Designing a minibinder against a DinB-like protein

A protein surface rich in leucine, isoleucine and methionine poses a problem of fit. Such side chains offer no hydrogen bonds of note, so a partner has to displace water by matching their shape, while also accommodating nearby histidines, lysines and exposed backbone. The target here was a DinB-like domain-containing protein from an Acidobacteriota bacterium, possibly a single domain of the full protein, and the binder was a helical minibinder of 70 residues. Every structure and binding outcome below was a prediction, with no measurement behind it.

Target sequence: MQSQKIYVKILRSLTTYERVLQTSSEETFTCPSDSGGWSRSQVFSHVFGVNGWILARVEDWPNNTYEQSKGQPMLVRLIFFLGTLGPKKIKAPKVIQDQVSLLSKKEASDLLEKFKVHLHKVMPTLDSIPSNRGWNHPMMGFLSAHQWYQLIEIHTRHHEKQLS

Starting binder: SETRRERARRVMNRLVVEGDDGEIDLFDVMMMSQPLEIAAANGSKAAKKVLKKAKKIFKKIDDQIEKELN

In the starting model, the binder's first helix lay along target residues Leu75 to Leu82. Its second helix reached the target's His46, Trp53, Ile96, Met139 and Leu151, and its third ran past target residues Pro73 to Leu78. Each candidate was made from the best design so far and compared with it. Edits always refer to binder positions.

1. The binder was changed by V16A, and predicted binding improved. Val16, in the first helix, had only grazed the target's Lys88, and alanine made no steady contact. Elsewhere, binder Arg9 settled against target Leu82, and binder Gln34 gained a hydrogen bond to target Trp53. Alanine suits a helix better than β-branched valine does, so the benefit may have been indirect. The edit was carried forward.

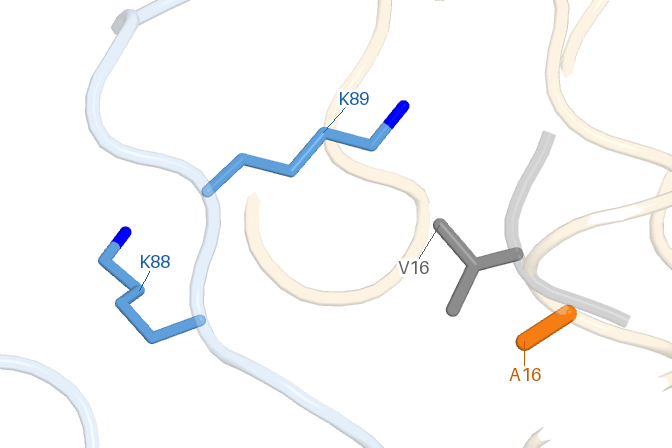
V16A is shown with the target's Lys88 and Lys89, with the old side chain in gray, the new one in orange and target residues in blue. Only one of the repeated predictions is pictured each time, with dashes for its possible hydrogen bonds; a bond that most other predictions lack is treated as absent in the text.

2. Under I24D, the predicted affinity hardly moved. Ile24, in the loop after the first helix, had brushed the target's Lys89 and Pro93, whereas aspartate rested against Pro93. The isoleucine had probably buried little surface, so exchanging it for a charged group cost little. The edit was set aside.

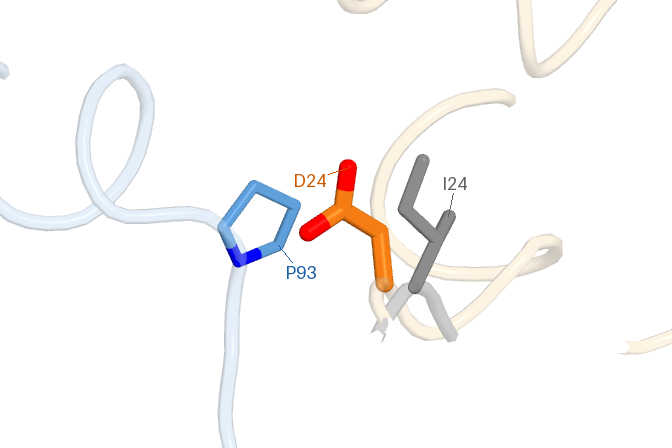
I24D is shown with the target's Pro93.

3. With M12F, the direction of predicted binding was upward. Met12, in the first helix, had lain against the target's Leu75, Leu78, Leu82 and Leu85. Phenylalanine kept these neighbours and also reached Ile79, Thr84 and Gly86, although binder Phe27 lost its contacts with target Ile154, His155 and His158. A broad, rigid ring plausibly filled this leucine-lined patch better than a slender, flexible chain. The edit joined V16A in the best design so far.

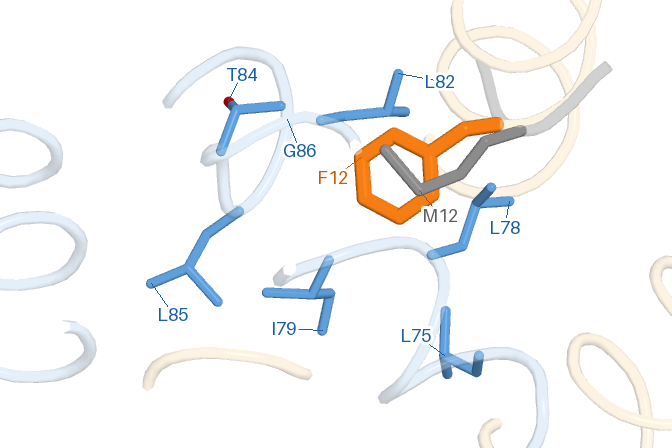
M12F is shown with the target's Leu75, Leu78, Ile79, Leu82, Thr84, Leu85 and Gly86.

4. The pair F12G and N13V was predicted to fall far short of the best design so far. Glycine gave up the ring's packing and retained only a glancing contact with the target's Leu78. Next door, Asn13 had skimmed target Gly86 and Pro87, and valine held no steady contact. Emptying the hydrophobic patch was a likely cause, and both new residues are less favorable in a helix, but this candidate could not separate their effects. Neither edit was kept.

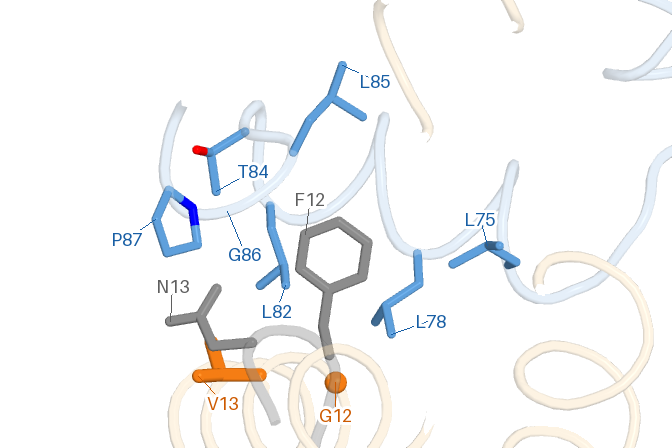
F12G and N13V are shown with the target's Leu75, Leu78, Leu82, Thr84, Leu85, Gly86 and Pro87.

5. Applied to this binder, V17E was predicted to be about neutral. Val17, in the first helix, had no steady target contact at this stage, and glutamate only just reached the target's Lys89. Opposite charges at a water-exposed edge often contribute little, which may have been the case here. Valine was retained.

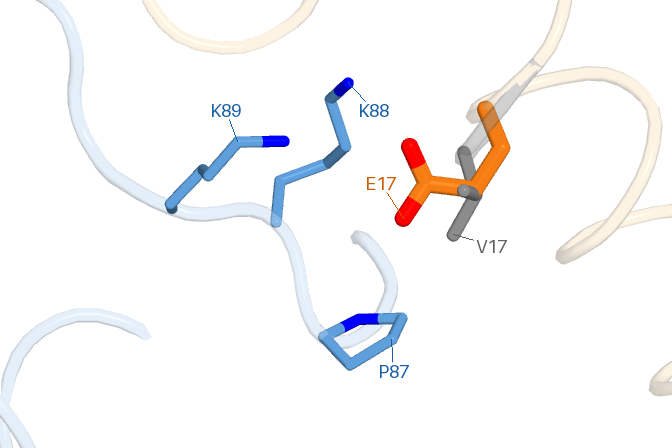
V17E is shown with the target's Pro87, Lys88 and Lys89.

6. The variant with I24D and I57L was predicted to engage the target more strongly than the best design so far. Position 24 lay against the target's Pro93 both before and after, and position 57, in the third helix, had no steady target contact as either isoleucine or leucine. Elsewhere, binder Val17 met target Pro87 and binder Ser33 met target Met139, while Phe12 lost touch with target Gly86. The earlier neutral result for I24D hinted at a role for Leu57, perhaps through helix stability. However, that result came before M12F, and I57L was never tried alone, so the credit stayed with the pair. Both were carried forward.

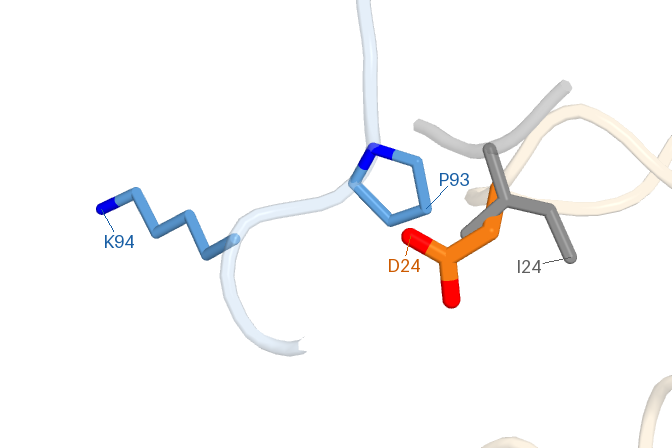
I24D is shown with the target's Pro93 and Lys94.

7. The edit R4K had no clear net effect on predicted binding. Arginine and lysine at this position, early in the first helix, both just skimmed the target's Phe81. The exchange preserved a long, positively charged side chain at the margin of the interface, where little seemed to depend on it. Arg4 stayed.

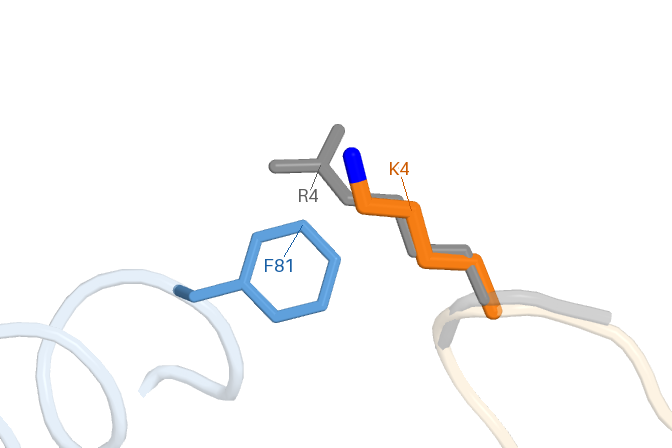
R4K is shown with the target's Phe81.

8. Under D62A, the predicted affinity dropped sharply. Asp62, in the third helix, had touched the target's Pro73 and Leu75 and formed hydrogen bonds to the backbone of Met74 and Leu75. Alanine kept only the packing against Leu75, and binder Phe58 also lost target Pro73. Backbone NH groups at the start of a helix lack partners within that helix, and a carboxylate is well suited to cap them. Losing such a cap probably explained the drop, which new hydrogen bonds to target His158 and His159 did not offset. The edit was discarded.

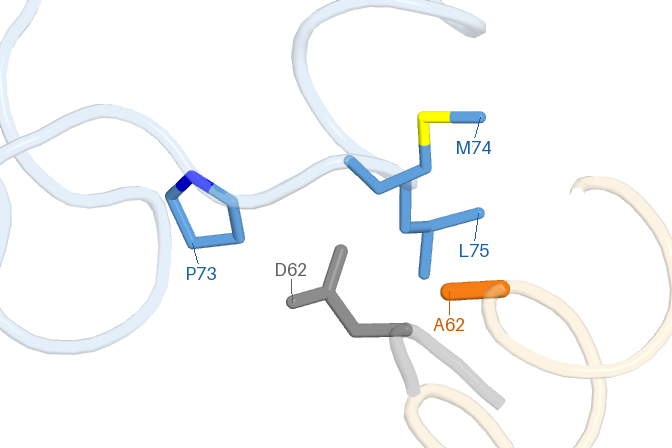
D62A is shown with the target's Pro73, Met74 and Leu75.

9. For F12Y together with S33G, predicted binding went down. Tyrosine preserved the ring's hydrophobic contacts and added a hydrogen bond to the backbone of the target's Leu85. In the second helix, Ser33 had rested on target Met139, whereas glycine merely brushed Pro138. The cost could have come from burying a hydroxyl, from losing the Met139 contact or from loosening the helix with glycine. The extra hydrogen bond was not enough to carry the pair, and neither edit was kept.

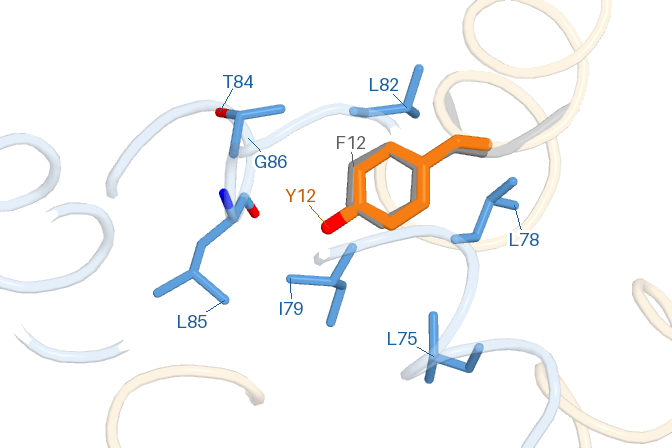
F12Y is shown with the target's Leu75, Leu78, Ile79, Leu82, Thr84, Leu85 and Gly86.

10. The L69V candidate underperformed the best design so far in predicted binding. Leu69, at the end of the third helix, had packed against the target's Leu78, while valine touched Met74 instead. The shorter side chain apparently could not reach Leu78, and its new contact seemed a poor substitute. Leucine was retained.

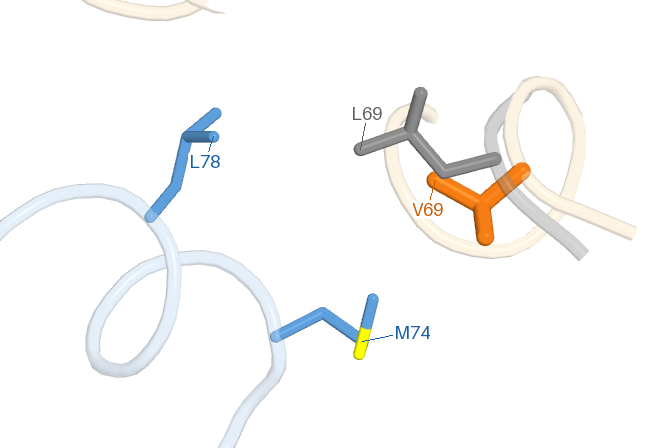
L69V is shown with the target's Met74 and Leu78.

11. Applied together, R9W and M31V were predicted to be detrimental to binding. In the first helix, tryptophan kept Arg9's contact with the target's Leu82 and added Thr84. In the second, valine kept Met31's contacts with target Leu85, Leu151 and His155, and its backbone gained a hydrogen bond to His137. These local contacts did not explain the decline, although elsewhere binder Val17 lost target Pro87 and binder Asp62 lost target Pro73. Neither edit could be blamed individually, and both were dropped.

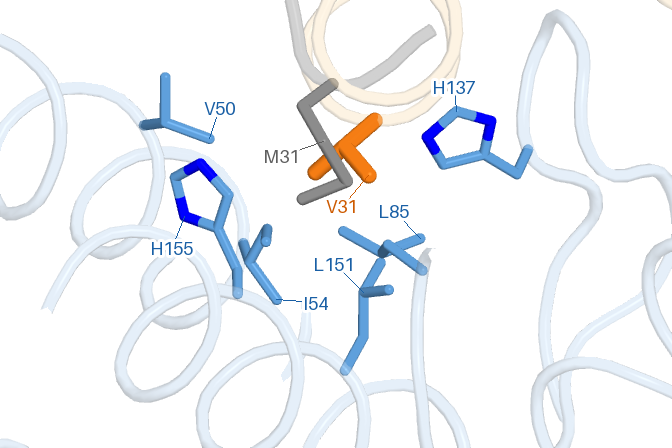
M31V is shown with the target's Val50, Ile54, Leu85, His137, Leu151 and His155.

12. The S33F variant was predicted to bind less strongly than the best design so far. Serine had touched the target's Met139, and phenylalanine spread across His137, Pro138 and Met139. The wider contact did not account for the result, though a bulky ring may have sat awkwardly against this target loop. Ser33 stayed.

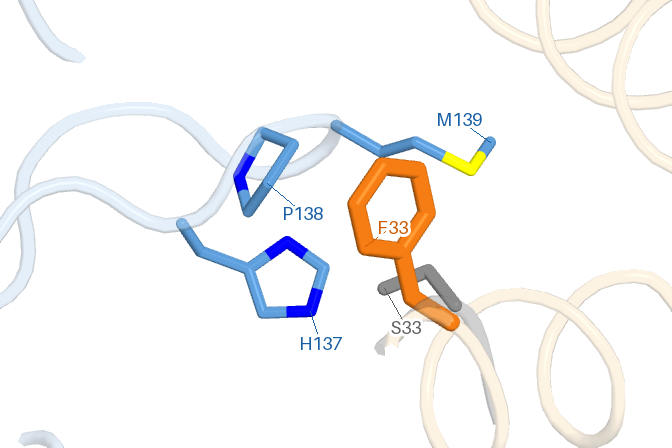
S33F is shown with the target's His137, Pro138 and Met139.

13. The binder was next changed by V17A, which impaired predicted binding. Val17 by now lay against the target's Pro87, and alanine made no steady contact. Loss of this small hydrophobic contact was a reasonable explanation. It also fitted the neutral result for V17E, which had been tried before valine had this contact to lose. The edit was not kept.

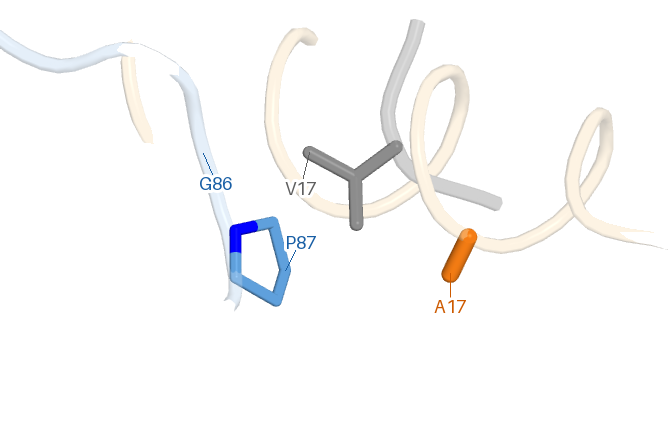
V17A is shown with the target's Gly86 and Pro87.

14. Under R4H, the predicted affinity stayed about level. Histidine, like arginine, made only a glancing contact with the target's Phe81, and no other contacts changed. Together with R4K, this suggested that neither length nor a full positive charge mattered much here. Arginine remained.

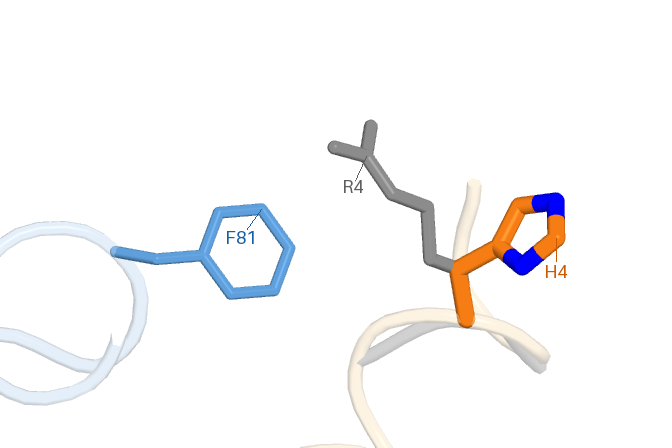
R4H is shown with the target's Phe81.

15. With F12M, predicted binding fell steeply. The restored methionine still touched the target's Leu75, Leu78 and Leu82, but lost the ring's contacts with Ile79 and Leu85. No contacts changed elsewhere, which supported the inference that fuller coverage of the patch gave phenylalanine its advantage. Phe12 was retained.

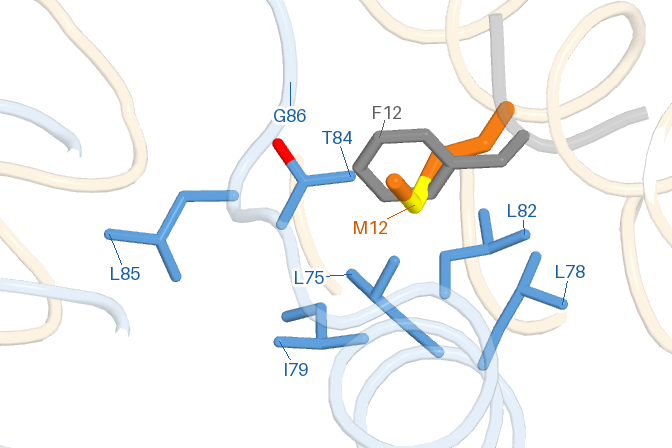
F12M is shown with the target's Leu75, Leu78, Ile79, Leu82, Thr84, Leu85 and Gly86.

16. The F12V candidate stood far below the best design so far in predicted binding. Valine reached only the target's Leu78 and Leu82, giving up Leu75, Ile79 and Leu85, and binder Val17 lost target Pro87. Hydrophobic character alone appeared insufficient without the size to span the patch. The edit was discarded.

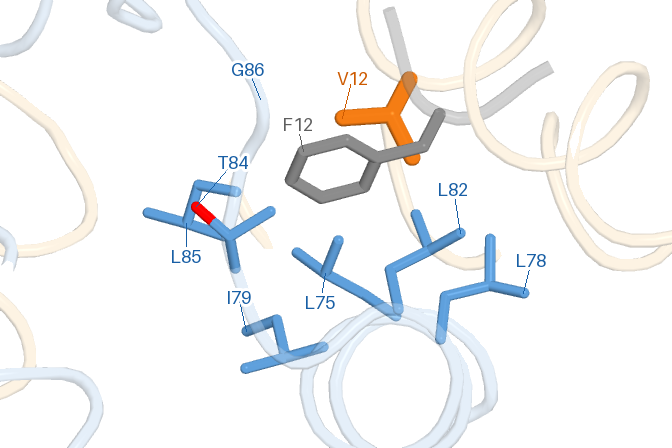
F12V is shown with the target's Leu75, Leu78, Ile79, Leu82, Thr84, Leu85 and Gly86.

The best design overall was candidate 6, carrying M12F, V16A, I24D and I57L. It was predicted to bind far better than the starting design, and its interface was modelled with confidence.

Final binder: SETRRERARRVFNRLAVEGDDGEDDLFDVMMMSQPLEIAAANGSKAAKKVLKKAKKLFKKIDDQIEKELN

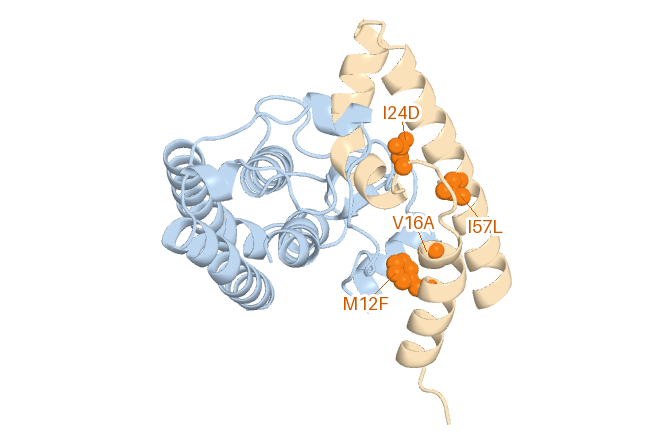
The whole final complex is shown with the target in pale blue, the binder in pale orange and the side chains that differ from the start as orange spheres.

Above all, the predictions favored phenylalanine at binder position 12, spanning the target's Leu75, Leu78, Ile79, Leu82 and Leu85, and aspartate at position 62, bonded to the backbone of target Met74 and Leu75. Around these, they preferred leucine to valine at 69, against target Leu78, and valine to alanine at 17, against target Pro87. They also preferred serine to phenylalanine at 33, beside target Met139, and alanine to valine at 16. Asp24 and Leu57 were favored as a pair, while position 4 accepted arginine, lysine or histidine. The model also placed binder Met30, Met31, Met32 and Phe58 in the interface, though none was tested alone. The changes to avoid, on these predictions, were shrinking the side chain at 12, removing the carboxylate at 62, shortening the side chains at 17 and 69, and adding a bulky ring at 33.